# Minibinder design review: a DUF7683 domain-containing protein

The target was a DUF7683 domain-containing protein from Gammaproteobacteria.

Target sequence: MSNAIDGIKRAVAGYSKFANESGTHNIEVDYELKPIKLSLLQEWFDVDPEDEDVAARYLINSIEINEEQAKALQPYVIDGVIDLDKYDFRLECYTDE

Starting binder: MSEEKEKLTLGIRVKDRVDELEATVTGKDAEEILKFYLKLKKERREINKYKIDPELDYEKLKKLKEYIAKFQ

Backbone model:
Amino acid sequence: MSNAIDGIKRAVAGYSKFANESGTHNIEVDYELKPIKLSLLQEWFDVDPEDEDVAARYLINSIEINEEQAKALQPYVIDGVIDLDKYDFRLECYTDE
Amino acid sequence: MSEEKEKLTLGIRVKDRVDELEATVTGKDAEEILKFYLKLKKERREINKYKIDPELDYEKLKKLKEYIAKFQ
Repeated sequence: MSNAIDGIKRAVAGYSKFANESGTHNIEVDYELKPIKLSLLQEWFDVDPEDEDVAARYLINSIEINEEQAKALQPYVIDGVIDLDKYDFRLECYTDE
Repeated sequence: MSEEKEKLTLGIRVKDRVDELEATVTGKDAEEILKFYLKLKKERREINKYKIDPELDYEKLKKLKEYIAKFQ
């Protein structure tokens, strides 16, 4: 697979539940995650490990987090609490490079 | 000649306040687009995390669209 995947990092971003004047929802909190096995992420988000779409298989696109997923992710949050009552959380992916 | 990478598929989905991008890229150019996409996601994260000028966020999506268009 591409070397680009080797350098990805993950975070959970908490978006405001209210749109700003421009019609977008600002990120209010951004929590870095400890390394997580891809197989666990695929299990928690119901991703096919053999999906031909690389973005789907590696959870590259932003994806909404539900209550069960928040509970699974919480131990991997370095500093912060995933509070779905306060924000709409999404799993984010980015590169250090 | 034959491109062994033609089976690579990359489904991109990005949305901002003005526009949205949904694209599927296949073939040998998909890896270069993936690298570009991941770099843009880092830049977009920094813009959004630090509440930097929202116009920069729209510029990043525009750049991604233009980059993908080069390979389609």

All structures and binding outcomes here were computed, and none was measured.

## 1. Positions 9 and 45

The candidate changing threonine 9 to serine and arginine 45 to glutamine was predicted to bind more weakly than the running best, initially the starting binder. It had no reliable pose. Strand residue Thr9 had paired backbones with target Val54, while Arg45, in the first helix, had formed a salt bridge with target Asp30. Glutamine lacks that charge, a possible cause.

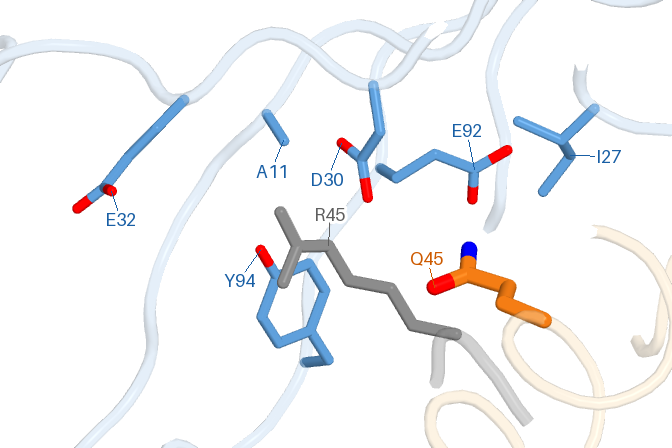
Arginine 45 to glutamine near target Asp30 and Tyr94, with the old side chain gray, the new one orange and target residues blue. In every panel, a dashed line is a polar contact in that particular model; the text follows the consensus of the predictions, so the two can differ.

## 2. Positions 8 and 49

With leucine 8 changed to lysine and lysine 49 to isoleucine, modelled binding weakened and the pose was uncertain. Leu8 had rested against target Val54, a nonpolar neighbor that may suit a charge poorly. Helix residue Lys49 had lacked steady contact.

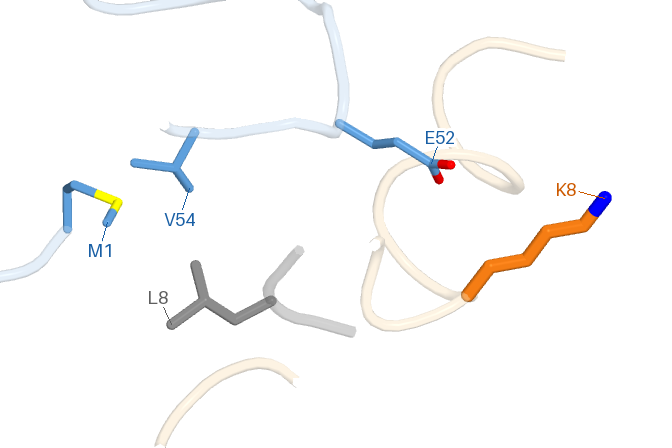
Leucine 8 to lysine, overlaid on the earlier pose, near target Glu52 and Val54.

## 3. Positions 10 and 31

Changing leucine 10 to lysine and glutamate 31 to tryptophan was likely very detrimental to binding. No dependable pose emerged. Strand residue Leu10 had touched target Ala55, and helix residue Glu31 had hydrogen-bonded to target Ser2. Either the added charge or the bulky ring could have interfered.

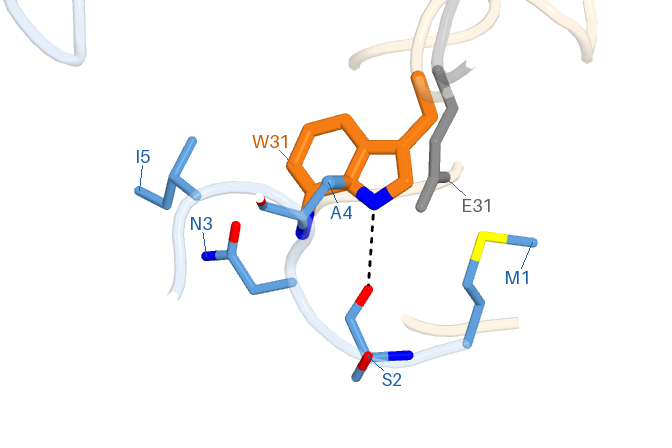
Glutamate 31 to tryptophan beside target Ser2, Asn3 and Ala4.

## 4. Positions 11 and 13

For glycine 11 to lysine with arginine 13 to glutamate, predicted affinity declined and the pose was unresolved. Gly11 in the strand and Arg13 in the following loop had both made backbone hydrogen bonds to target Asn61. Lysine may have crowded the site, or glutamate may have suited the acidic target poorly.

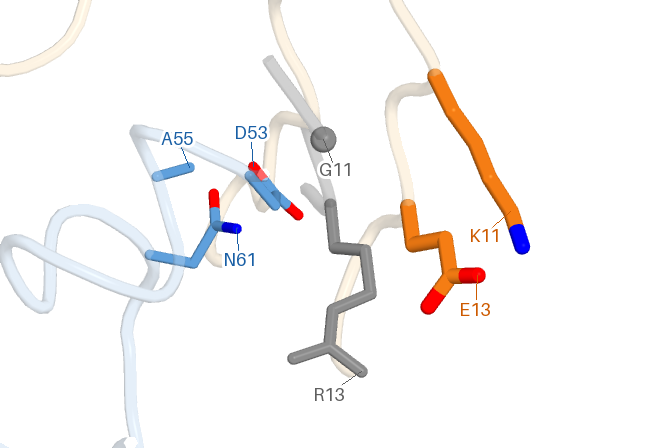
Glycine 11 to lysine and arginine 13 to glutamate, overlaid on the earlier pose, near target Asp53 and Asn61.

## 5. Positions 16 and 31

When aspartate 16 was changed to arginine and glutamate 31 to aspartate, binding was expected to weaken. The binder could not be placed confidently. Loop residue Asp16 had only grazed target Thr24, while the shorter acid at 31 may have failed to reach target Ser2.

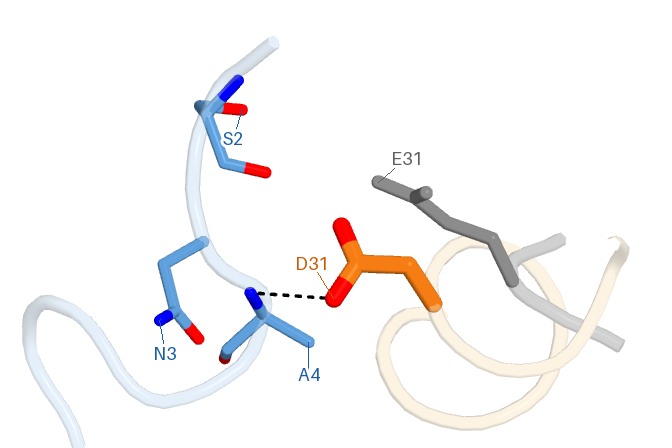
Glutamate 31 to aspartate near target Ser2, Asn3 and Ala4.

## 6. Positions 8 and 9

The candidate changing leucine 8 to tryptophan and threonine 9 to alanine had predicted binding on par with the running best and was not kept. Trp8 still met target Val54. Ala9 lost threonine's contact with target Asp53 but retained the backbone pairing with Val54, which needs no particular side chain.

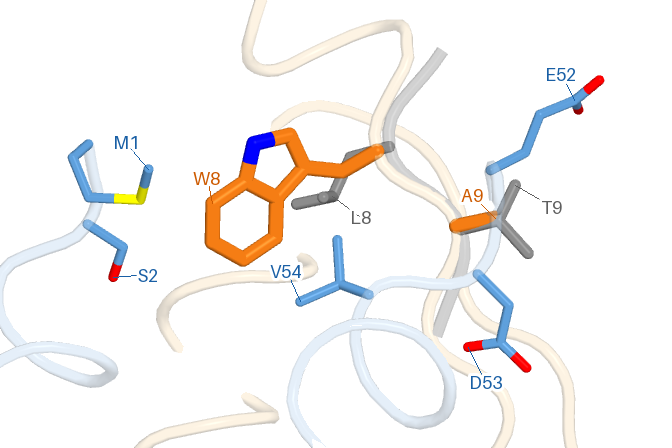
Leucine 8 to tryptophan and threonine 9 to alanine near target Asp53 and Val54.

## 7. Positions 8 and 51

With leucine 8 changed to isoleucine and lysine 51 to glycine, the binder was expected to bind about as strongly, so the running best stayed. Ile8 preserved the nonpolar contact with target Val54. Loop residue Lys51 had merely brushed target Ile27 and Glu28, so glycine probably gave up little.

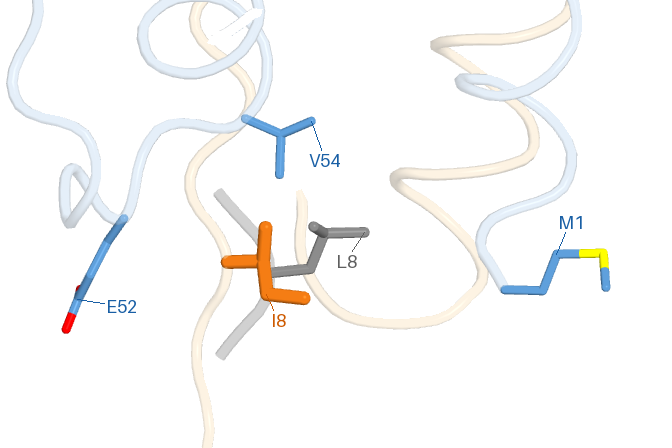
Leucine 8 to isoleucine beside target Val54.

## 8. Positions 31 and 39

Changing glutamate 31 to aspartate and lysine 39 to alanine was likely detrimental to binding, and left no trustworthy pose. Helix residue Lys39 had scarcely reached target Thr95 and Glu97. Suspicion again fell on shortening Glu31, though that change was not isolated.

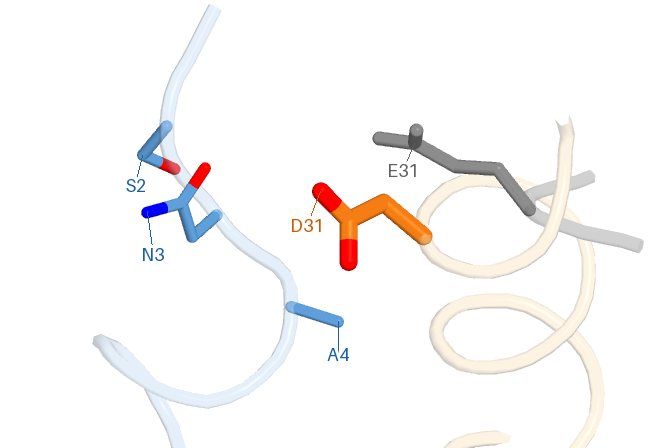
Glutamate 31 to aspartate beside target Ser2 and Asn3.

## 9. Positions 10 and 37

For leucine 10 to phenylalanine with tyrosine 37 to glutamine, computed affinity fell. In the helix, Gln37 kept tyrosine's contact with target Ile60 and hydrogen bond to Asn61. Phe10, however, lost target Ala55, and the pose shifted, separating binder Leu8 and Thr9 from target Val54. The ring may have fitted the strand poorly.

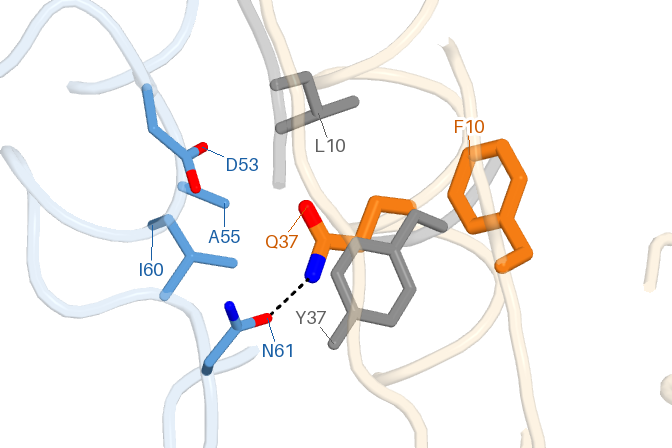
Leucine 10 to phenylalanine and tyrosine 37 to glutamine near target Ala55, Ile60 and Asn61.

## 10. Positions 45 and 58

When arginine 45 was changed to glutamate and tyrosine 58 to phenylalanine, predicted binding weakened sharply, without a credible pose. Tyr58, in the second helix, had made no steady contact. Repulsion between binder Glu45 and target Asp30, replacing a salt bridge, was the likelier cause.

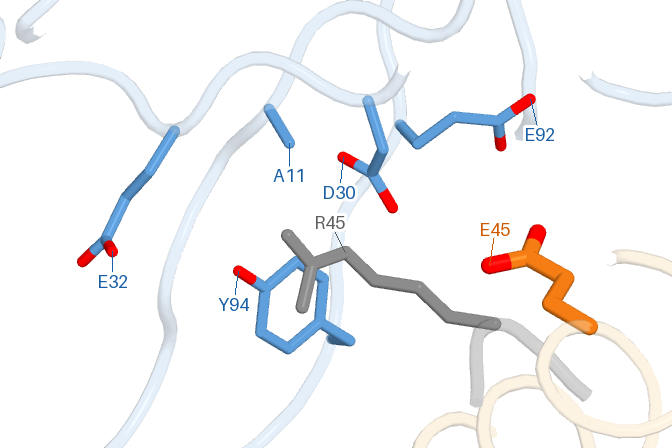
Arginine 45 to glutamate near target Asp30, Glu32 and Glu92.

## 11. Positions 31 and 37

The candidate changing glutamate 31 to aspartate and tyrosine 37 to methionine was predicted to bind more weakly. Its pose was uncertain. Methionine could not replace tyrosine's hydrogen bond to target Asn61, but the shortened acid at 31 was also suspect.

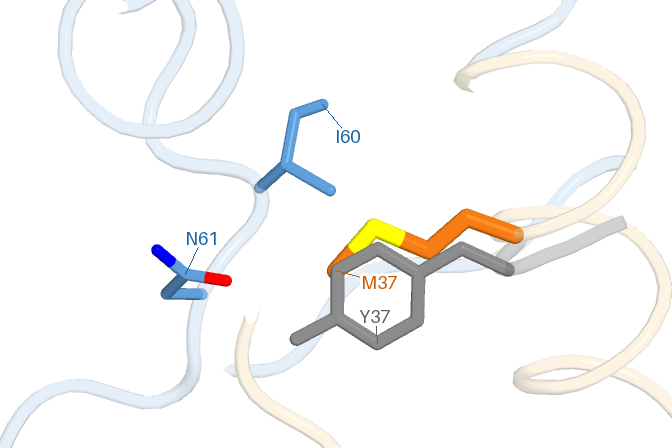
Tyrosine 37 to methionine near target Ile60 and Asn61.

## 12. Positions 9 and 39

With threonine 9 changed to histidine and lysine 39 to phenylalanine, expected binding was far weaker and no pose was convincing. Histidine may have crowded the strand beside target Asp53, while phenylalanine removed a positive charge near target Glu97.

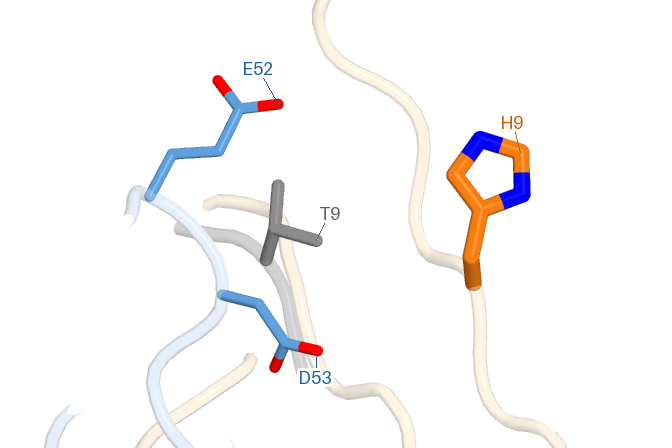
Threonine 9 to histidine, overlaid on the earlier pose, near target Glu52 and Asp53.

## 13. Positions 13 and 35

Changing arginine 13 to glutamine and lysine 35 to arginine was likely beneficial for binding, and this became the running best. Gln13 lost the backbone bond to target Asn61. In the helix, Arg35 hydrogen-bonded to the backbone of target Asp6, whereas lysine had only skimmed Ala4.

The pose shifted: binder Glu6 met target Val54 and Arg57, and binder Lys7 met Asp53, while binder Thr9 and Leu10 lost earlier contacts. The strand apparently slid along the target, though neither change could be credited alone.

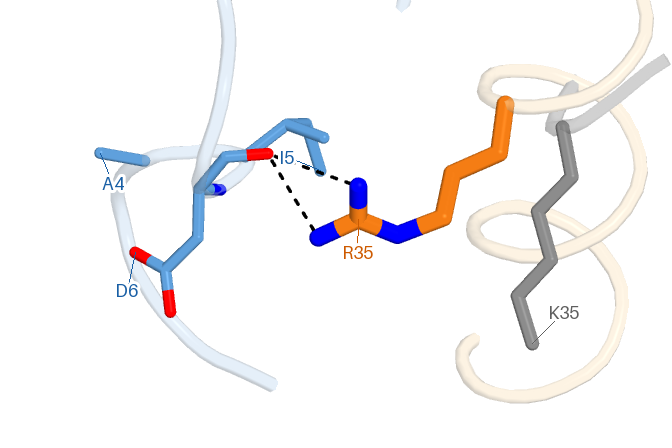
Lysine 35 to arginine near target Ala4, Ile5 and Asp6.

## 14. Positions 41 and 48

For lysine 41 to glutamine with asparagine 48 to glutamine, predicted affinity improved, and both helix changes were carried forward. Gln41 gave up hydrogen bonds to the backbone of target Ile60 and Cys93. Gln48, however, lay against target Ile27, which asparagine had only grazed, and bonded to the His25 and Ile27 backbone.

Binder Lys42 and Arg44 also gained salt bridges to target Asp96 and Glu92, respectively. Together these gains plausibly outweighed the losses.

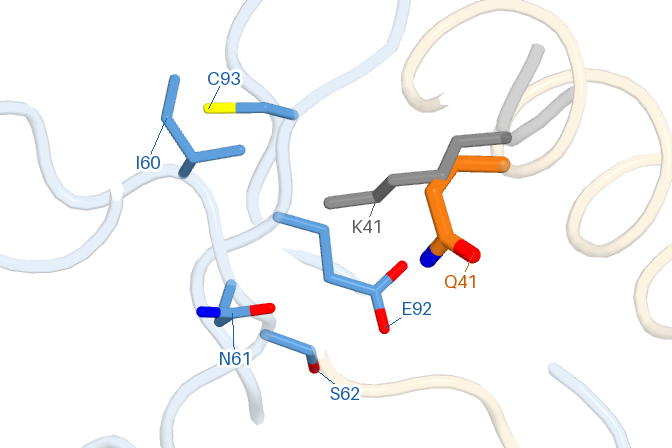
Lysine 41 to glutamine near target Ile60 and Cys93.

## 15. Positions 28 and 44

When lysine 28 was changed to proline and arginine 44 to lysine, modelled binding weakened greatly. Lys44 kept the hydrogen bond to target Tyr15 but lost the salt bridge to Glu92. The pose shifted, pulling binder Glu6 from target Val54. Position 28 had no steady contact either way, but proline may have distorted the first helix.

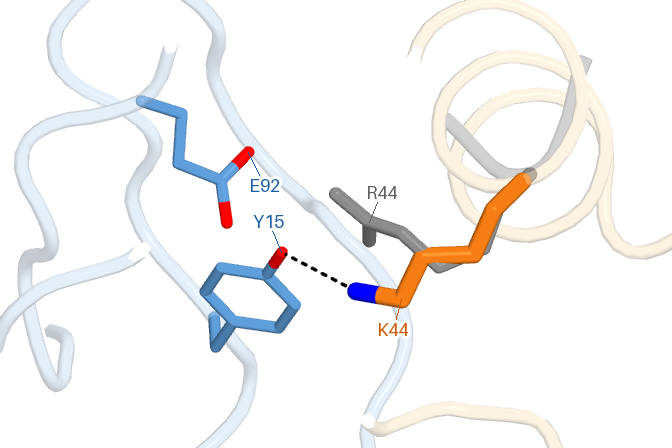
Arginine 44 to lysine near target Tyr15 and Glu92.

## 16. Positions 44 and 55

The candidate changing arginine 44 to isoleucine and glutamate 55 to aspartate roughly matched the running best in predicted binding and was set aside. Ile44 lost target Tyr15 and Glu92, although binder Gln48 picked up Tyr15. Position 55, in the second helix, stayed off the interface. Arg44 thus seemed dispensable, making proline the stronger suspect in the previous candidate.

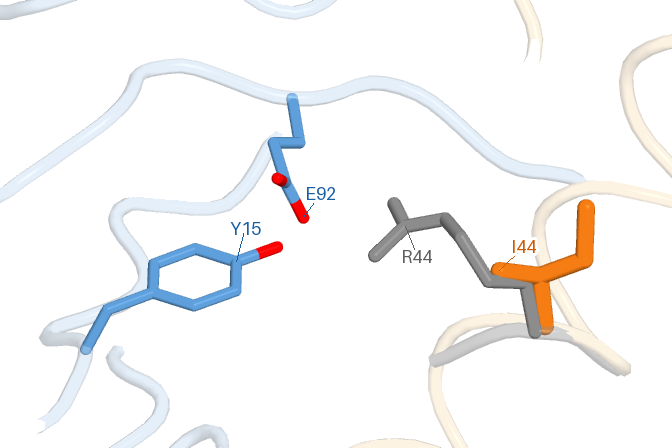
Arginine 44 to isoleucine near target Tyr15 and Glu92.

## 17. Positions 11 and 57

With glycine 11 changed to serine and aspartate 57 to leucine, the binder was expected to bind more strongly and became the running best. Ser11 retained the backbone bond to target Asn61, and position 57, in the second helix, remained without steady contact. Elsewhere, binder Lys15, Glu31 and Leu34 gained contact with target Ser22, Asn3 and Ala4, respectively. The changed residues' own contacts did not explain the improvement.

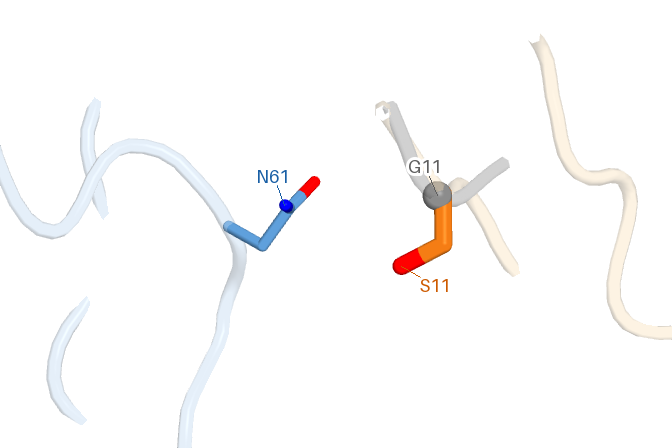
Glycine 11 to serine beside target Asn61.

## The overall best design

Candidate 17 was the overall best, with a confident interface and far better predicted binding than the start. It carried Ser11, Gln13, Arg35, Gln41, Gln48 and Leu57.

Final binder: MSEEKEKLTLSIQVKDRVDELEATVTGKDAEEILRFYLKLQKERREIQKYKIDPELLYEKLKKLKEYIAKFQ

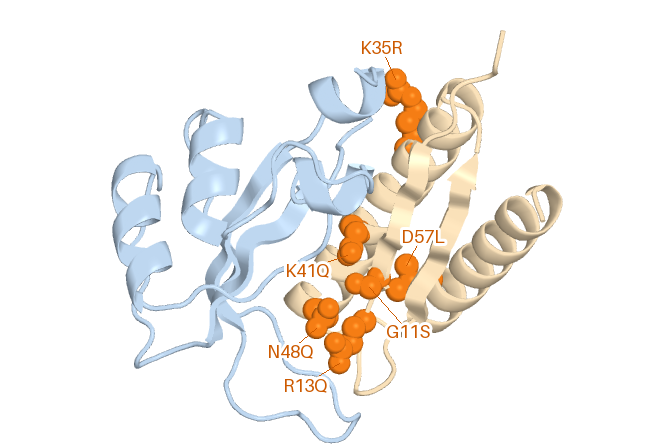
The final complex, with the target pale blue, the binder pale orange and side chains differing from the start as orange spheres.

## What the predictions favored

The predictions favored a binder strand running along target Glu52 to Ala55 and reaching Asn61, held by backbone hydrogen bonds at binder positions 7, 9 and 11. Nonpolar side chains suited position 8, and small ones suited position 11.

Along the binder's first helix, Glu31 bonded to the backbone of target Asn3 and Ala4. Nonpolar Leu34 and Leu38 covered target Ile5, Ile8 and Ile60, with Tyr37 bonding to Asn61 and Gln48 engaging the His25 to Ile27 loop. Basic side chains matched the target's acids: binder Arg35 with Glu97, Lys42 with Asp96, Arg45 with Asp30 and Glu92, and Lys49 with Asp30.

Because changes came in pairs, the warnings remained inferences. The predictions disfavored shortening or enlarging binder Glu31, removing the positive charge at 45, lysine at 8 or 11, replacing Leu10 with lysine or phenylalanine, histidine at 9, and proline in the first helix.